# A nanobody against a probable glycine cleavage system H protein

Our target was a probable glycine cleavage system H protein, with this sequence: MKVKDYDVPEDLLYTKDHEWVRLEAEEAVVGITHYAAEMLHDVVFVTLPSLGAKVEAGKAVANVESVKSVSDVFSPLSGVVTSVNQELTQHPELINQDPYGRGWFFRAKLTSLEAERGGLMDPSSYAKLLEELVAQEG

The starting binder was this nanobody, numbered sequentially along its chain rather than by an antibody scheme: QVQLQESGGGLVQPGGSLRLSCAASGSSFGLYKMGWYRQAPGKQRELVAAITPSGSTDYADSVKGRFTISRDNAKNTVYLQMNSLKPEDTAVYYCTAVRLFSGEEYWGQGTQVTVSS

Structure prediction before any mutation:
Amino acid sequence: MKVKDYDVPEDLLYTKDHEWVRLEAEEAVVGITHYAAEMLHDVVFVTLPSLGAKVEAGKAVANVESVKSVSDVFSPLSGVVTSVNQELTQHPELINQDPYGRGWFFRAKLTSLEAERGGLMDPSSYAKLLEELVAQEG
Amino acid sequence: QVQLQESGGGLVQPGGSLRLSCAASGSSFGLYKMGWYRQAPGKQRELVAAITPSGSTDYADSVKGRFTISRDNAKNTVYLQMNSLKPEDTAVYYCTAVRLFSGEEYWGQGTQVTVSS
């Protein structure tokens, strides 16, 4: 689905902070949305979590620097990092070019999915949030 | 455009408590990262606490365990509960609103907190 020019894939979950989650059994892949990437403009640097790091829902786990701003990225779910996207070290622009594919940030094995899943937004709820944001921007 | 108004500052003895409030108007409050900064005389303005639309919080090390940020989206208000106040907490406290990722920010006029016997 799409809100204005912003893609909202129908197979993902979202946060109000513009993170996306792809659930894969007891693991999740995490990144930032197309809308977030557009608001950042050109991404020039990313700090990713370390392999094996514990991440907690609602805590900062990554940092994104662009020509426009610097932003923390918060983990949508609690878990332990099993993989990070090393391509972003030399190609942070993949976040702009392919935010839902090659622009992924990290993968984690989830530790509290049943307790935390209800706090995530489905695609239609996130699209409704984006409609409100776009209306404010004119 | 967001307009911010702080209240709740004042004079308090060491060890006391204050609750700061910041009312937001002009747009959807729930879509902004809300925060509190403070500036003591002769010092740089520093982050005290922040809370995202999803409720994720961040605190300066100097206030962890003593201060709590919270938000009430129905009232378009953010709060800073300040406990165990120390003289070094004396500063002007500013409410902020920041649009995520774009970095556009708005500031209140500030409210004075003075911790003194």

The site on the target combined a C-terminal helix, bearing Leu129, Glu132, Leu133, Gln136 and Glu137, with a patch formed by Asp17, Gly58 and Phe74. It also included a pocket lined by His18, Ile32, Ala36, Leu40 and Ser71, with Met39 nearby.

All the structures and binding effects here came from computation, not measurement. Each variant was built on the best design so far, the incumbent, and compared with it.

## The helix and the pocket

We begin with L31E+S102P. The binder's Leu31, in CDR1, lay against the target's Leu129, Glu132 and Leu133, while Ser102, in CDR3, rested on Met39. The variant was predicted to grip the target far less firmly than the incumbent, and no reliable pose emerged. Glutamate would bring negative charge beside Glu132, and proline could have distorted CDR3.

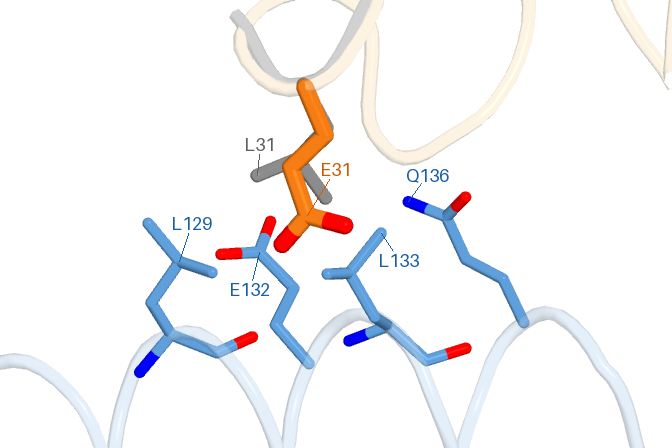
L31E, overlaid on the earlier pose near Leu129, Glu132 and Leu133, with the old side chain gray, the new one orange and target residues blue. Only one of the repeated predictions is pictured each time, with dashes for its possible hydrogen bonds; some don't hold up in repeat predictions, and the text doesn't count them.

In T52Y+F101T, the binder's Thr52, in CDR2, had hydrogen-bonded to Asp17 and touched Phe74. Its Phe101, in CDR3, had filled the pocket, with a backbone hydrogen bond to the target's Ser69. The computed verdict was strongly destabilizing for binding. The model found no convincing placement, perhaps because threonine underfilled the pocket or tyrosine crowded Asp17.

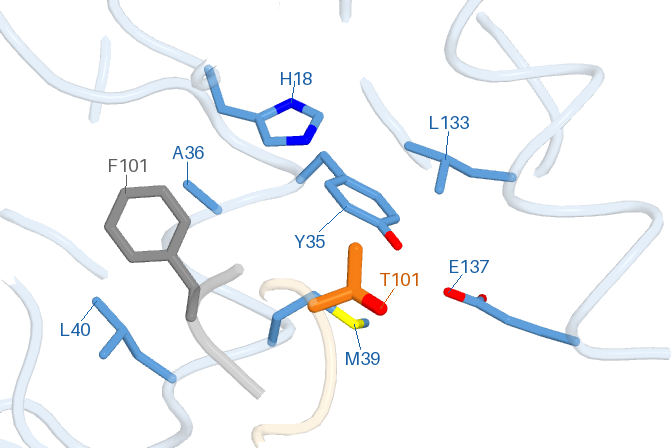
F101T, overlaid on the earlier pose near the target's His18, Ala36, Met39 and Leu40.

L100F+F101L swapped two CDR3 neighbours: Leu100, which leaned on the target's Asp17 and His18, and Phe101 in the pocket. This variant's predicted binding was much weaker than the incumbent's, and its pose was uncertain. The loop's composition was unchanged, so the position of each shape probably mattered.

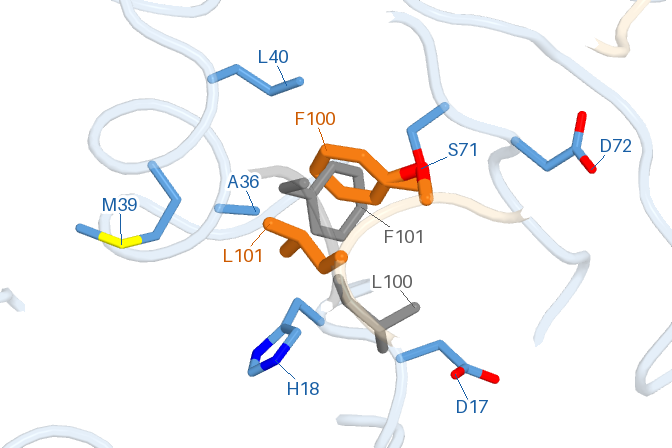
L100F+F101L, with the target's Asp17, His18, Leu40 and Ser71.

## The edges of the interface

Y32L+T57Y replaced the binder's Tyr32, in CDR1, which had no consistent target contact, and Thr57, in CDR2, which only brushed Gly58. It yielded a far looser binder in the model, with no dependable pose. Contacts did not explain this, although either residue may have supported its loop.

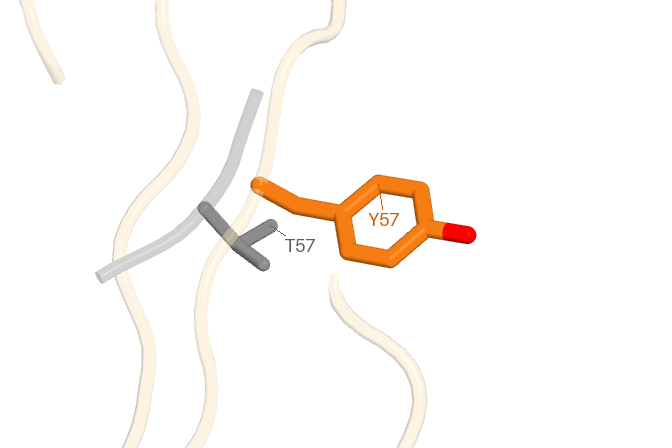
T57Y, with no target residue close enough to be drawn.

P53N+G103H altered the binder's Pro53, which grazed Lys16 and Asp17 from CDR2, and Gly103, which grazed Ser69 from CDR3. The expected grip was far less firm, and the complex could not be modelled with confidence. Proline restricts a backbone and glycine permits unusual turns, so loop shape may have suffered.

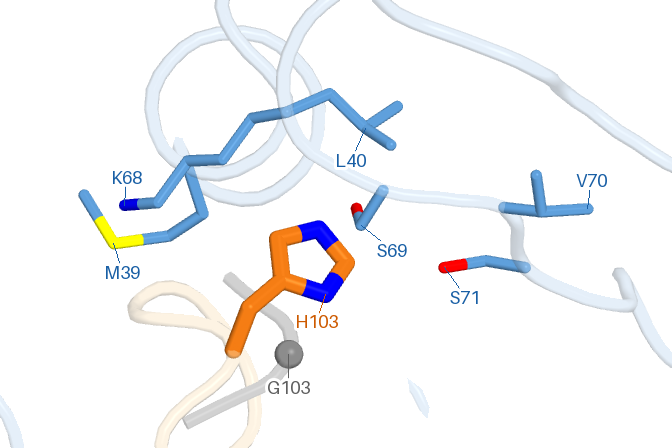
G103H, overlaid on the earlier pose near the target's Lys68, Ser69 and Val70.

## The pocket and its polar surroundings

F101R+G103R put arginines in place of the binder's pocket-filling Phe101 and the Gly103 beside the target's Ser69. The prediction judged it heavily destabilizing and offered no trustworthy pose. Burying charge in a largely nonpolar pocket is costly, and the target's Lys68 might also have repelled Arg103.

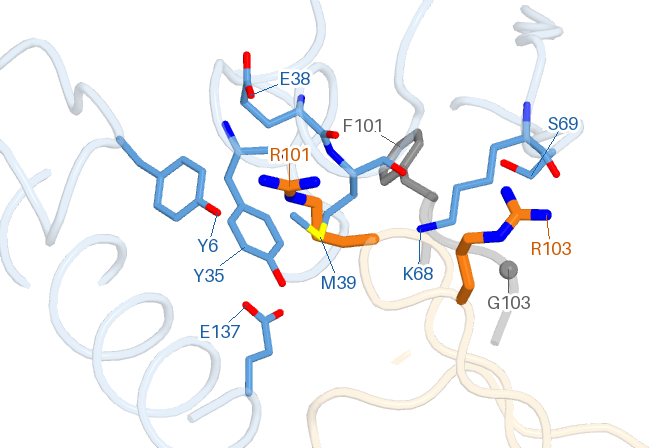
F101R+G103R, overlaid on the earlier pose near the target's Tyr35, Met39, Lys68 and Ser69.

S56G+F101A trimmed both Phe101 in the pocket and the binder's Ser56, which sat against Gly58 and Phe74 from CDR2 and hydrogen-bonded to the Gly58 backbone. Computed binding fell far below the incumbent's. No pose was convincing, plausibly because both replacements removed contacting atoms and supplied nothing in return.

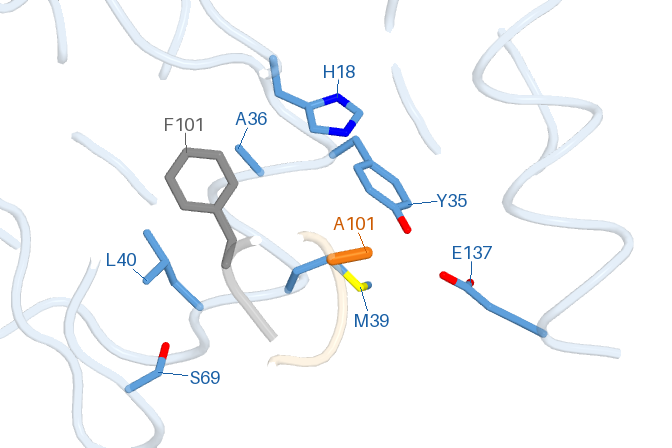
F101A, overlaid on the earlier pose near the target's His18, Ala36 and Leu40.

S54A+S102P changed the binder's Ser54, in CDR2, whose side chain and backbone both hydrogen-bonded to Asp17, along with Ser102 on Met39. The result was predicted to be a much looser binder, without a settled pose. Proline at 102 had now appeared in two such variants, making it a suspect, though never in isolation.

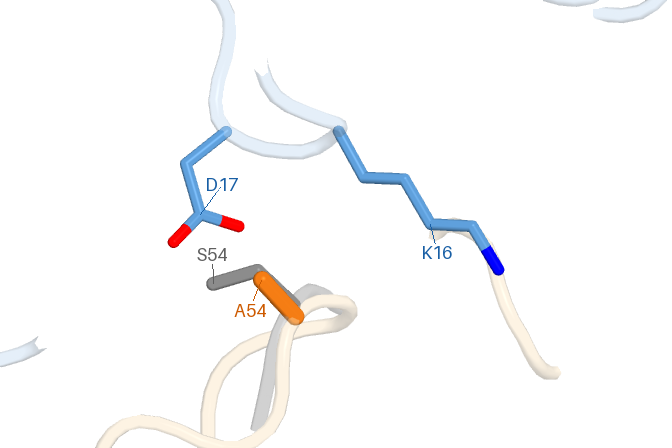
S54A, overlaid on the earlier pose beside the target's Lys16 and Asp17.

S27K+R99W replaced the binder's Ser27, at the fringe of the target's Gln136, and Arg99, which formed a salt bridge from CDR3 to Glu137. The modelled grip was far less firm, and the placement was unreliable. Tryptophan could not preserve that charge pair, a possible cause.

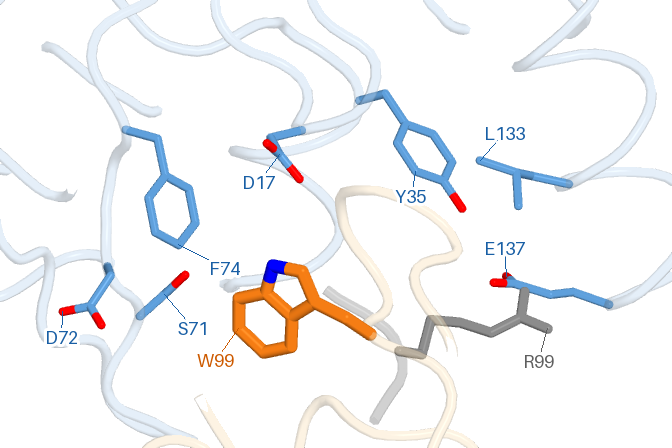
R99W, with the target's Tyr35, Leu133 and Glu137.

S28T+F101Y changed the binder's Ser28, hydrogen-bonded from CDR1 to Glu132, and Phe101 in the pocket. The computed verdict was stabilizing, and this variant became the incumbent. Thr28 now touched and hydrogen-bonded to Gln136 instead, while Tyr101 kept phenylalanine's contacts, including the backbone bond to Ser69. Keeping a hydroxyl at 28 and a ring at 101 probably preserved the fit, but the gain could not be assigned to either replacement.

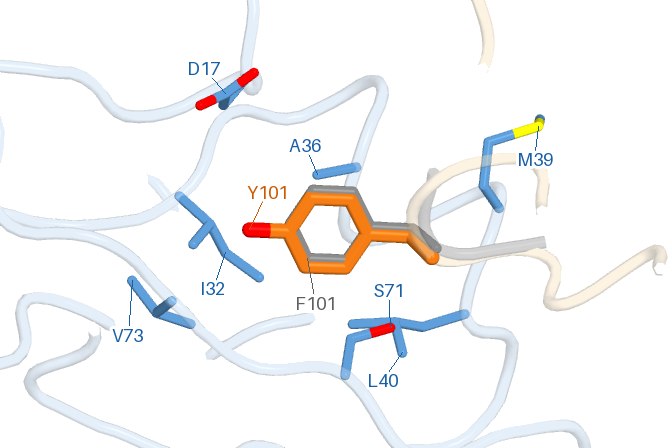
F101Y, with the target's Ile32, Ala36, Leu40 and Ser71.

T57R+Y101T replaced the binder's Thr57, now without a lasting target contact, and the new Tyr101 in the pocket. Predicted binding was much weaker than the incumbent's, with no credible pose. This again suggested that threonine was too small for the pocket, although Arg57 may have contributed.

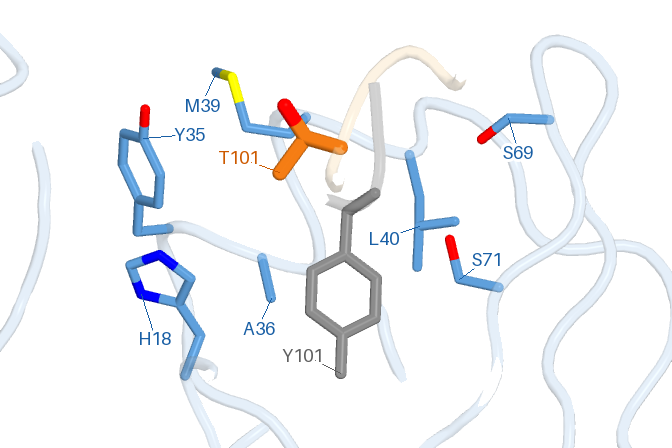
Y101T, overlaid on the earlier pose near the target's His18, Ala36, Leu40 and Ser71.

## The patch around Asp17

T52K+S54D changed two binder residues that hydrogen-bonded to the target's Asp17, with Thr52 also touching Phe74. It yielded a far looser binder in the calculation, and the pose was unresolved. Aspartate at 54 would face another negative charge, while lysine, though complementary to Asp17, may have been too long.

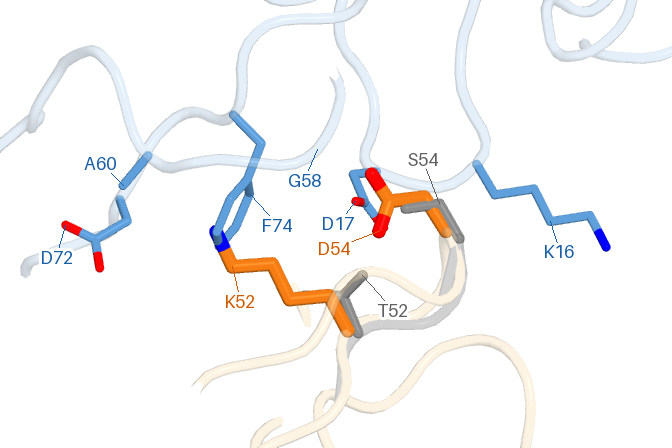
T52K+S54D, overlaid on the earlier pose near the target's Lys16, Asp17 and Phe74.

S56D+S102M replaced the binder's Ser56, against Gly58 and Phe74, and Ser102, against Met39. The variant was expected to grip far less firmly. Asp56 still touched Gly58, but lost the hydrogen bond and the Phe74 contact, and sat near the like-charged Asp17. Met102 stayed on Met39 and added a backbone hydrogen bond to the target's Lys68, while the binder's Thr28 lost its packing against Gln136. Repulsion and lost contacts probably outweighed the new bond.

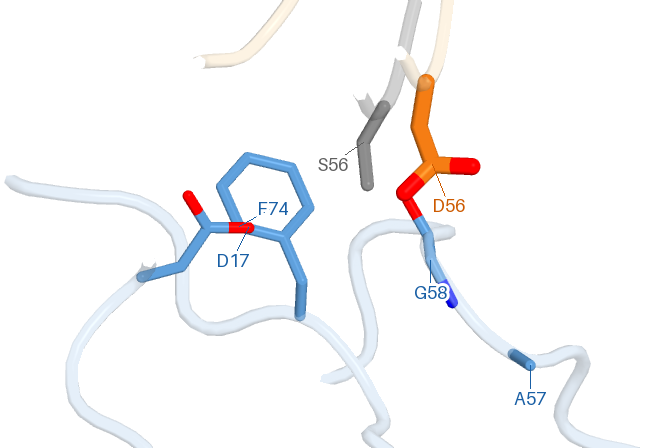
S56D, with the target's Asp17, Gly58 and Phe74.

S54A+R99K changed the binder's Ser54, hydrogen-bonded to Asp17, and Arg99, which lay against Glu137 and paired with its charge. The prediction was stabilizing, so both replacements joined the incumbent. Ala54 kept the backbone bond and nestled against Asp17, and Lys99 retained the salt bridge. The binder's Thr28 gained a hydrogen bond to Glu132 but gave up packing on Gln136. The hydroxyl at 54 thus seemed dispensable, which cast more suspicion on proline in the earlier S54A+S102P.

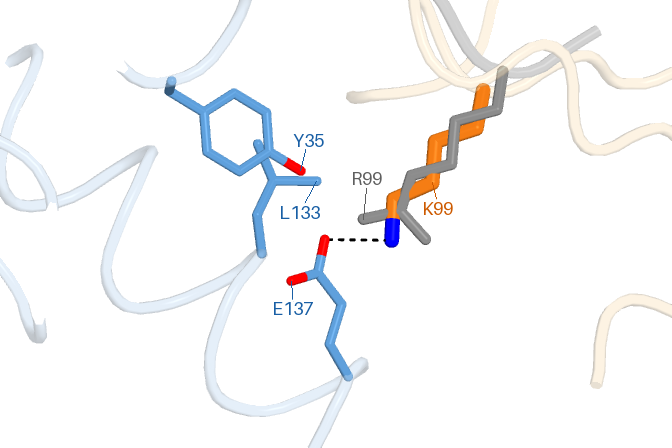
R99K, with the target's Tyr35, Leu133 and Glu137.

## CDR1 along the C-terminal helix

Y32F+L100I altered the binder's Tyr32, by now hydrogen-bonded to Gln136, and Leu100, against Asp17 and His18. Modelled binding was far weaker than the incumbent's. Ile100 kept leucine's contacts, but Phe32 had no stable partner, and the binder's Thr28 lost its hold on both Glu132 and Gln136. Removing the tyrosine hydroxyl may have loosened CDR1, though an effect of isoleucine could not be excluded.

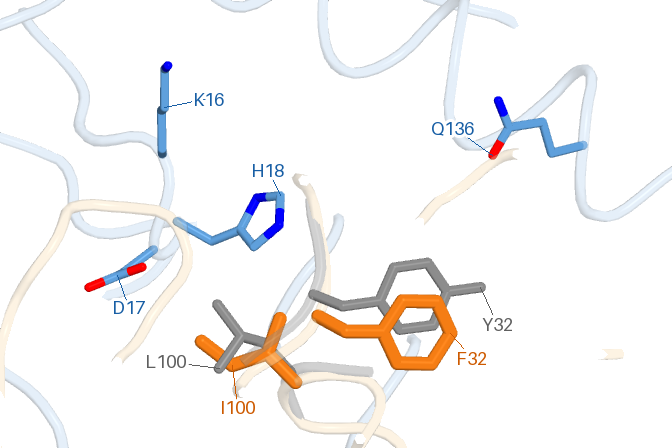
Y32F+L100I, with the target's Asp17, His18 and Gln136.

T28R+Y101F replaced the binder's Thr28, hydrogen-bonded to Glu132 and Gln136, and returned the pocket residue Tyr101 to phenylalanine. The computation gave a much looser binder and no secure pose. Phenylalanine had previously made the same pocket contacts as tyrosine, so the bulk of Arg28 seemed the likelier cause, despite the acidic helix nearby.

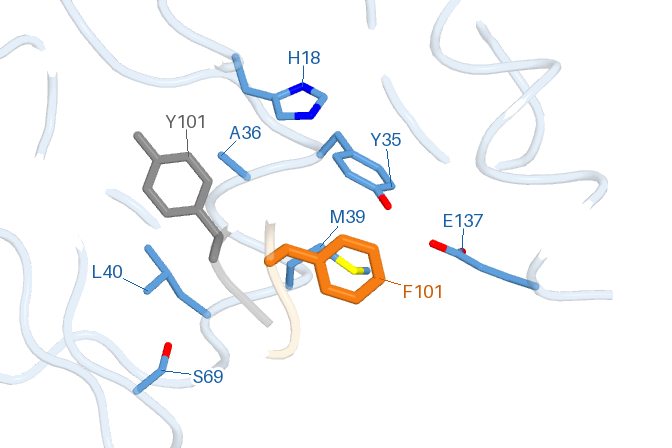
Y101F, overlaid on the earlier pose near the target's His18, Ala36, Leu40 and Ser69.

L31I+S102R changed the binder's Leu31, across Leu129, Glu132 and Leu133, and Ser102, on Met39. Its predicted grip was far less firm. Ile31 reached only Leu133, and the binder's Thr28 lost contact with Glu132. Arg102 stayed on Met39 and formed a salt bridge to Glu137, but approached the target's positive Lys68, and the bridge from the binder's Lys99 disappeared. Isoleucine probably fitted the helix less well, while arginine appeared merely to trade one charge pair for another.

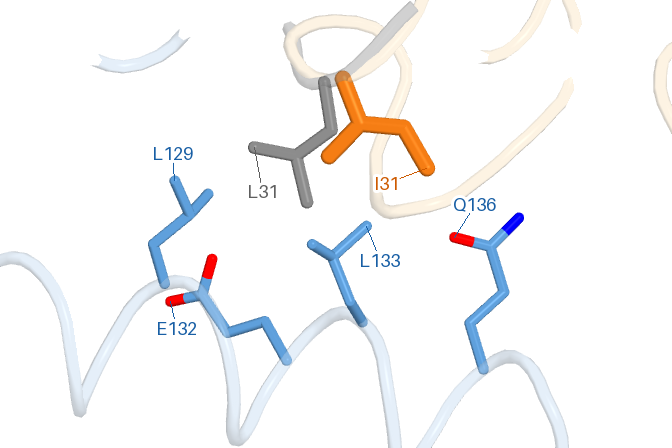
L31I, with the target's Leu129, Glu132, Leu133 and Gln136.

## The interface as a whole

The best design carried S28T+S54A+R99K+F101Y and was predicted to bind far better than the start, with moderate confidence in its interface. Its sequence was: QVQLQESGGGLVQPGGSLRLSCAASGSTFGLYKMGWYRQAPGKQRELVAAITPAGSTDYADSVKGRFTISRDNAKNTVYLQMNSLKPEDTAVYYCTAVKLYSGEEYWGQGTQVTVSS

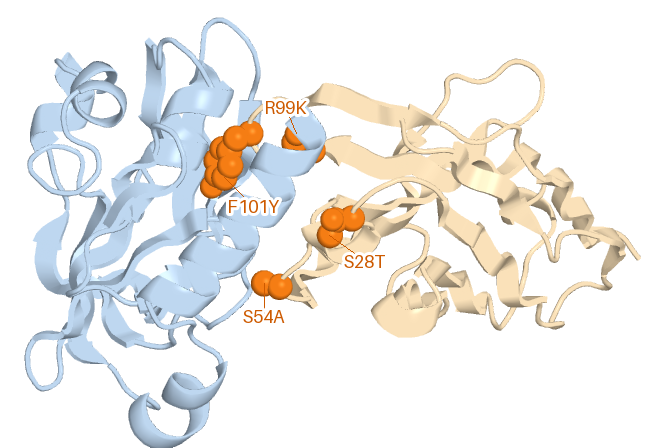
The final complex, with the target pale blue, the binder pale orange and side chains that differ from the start as orange spheres.

So what did this target want? Replacements always came in pairs, so preferences at single positions remained inferences. In the binder's CDR3, the predictions favored an aromatic ring at 101 for the pocket, with tyrosine in the best design. They also favored leucine at 100 against Asp17 and His18, a positive residue at 99 for Glu137, serine at 102 and glycine at 103.

In CDR1, they favored leucine at 31 on the helix's nonpolar face, with Ser27, Thr28 and Tyr32 supplying hydrogen bonds to the target's Gln136, and Thr28 also reaching Glu132. In CDR2, they favored compact, uncharged residues around the target's Asp17, Gly58 and Phe74: Thr52, Pro53, Ala54 and Ser56.

The predictions argued against nonaromatic residues at 101, proline at 102, and acidic side chains facing the target's Asp17 or Glu132. They also disfavored long positive side chains at 28, 52 or 102, even with an acidic partner nearby.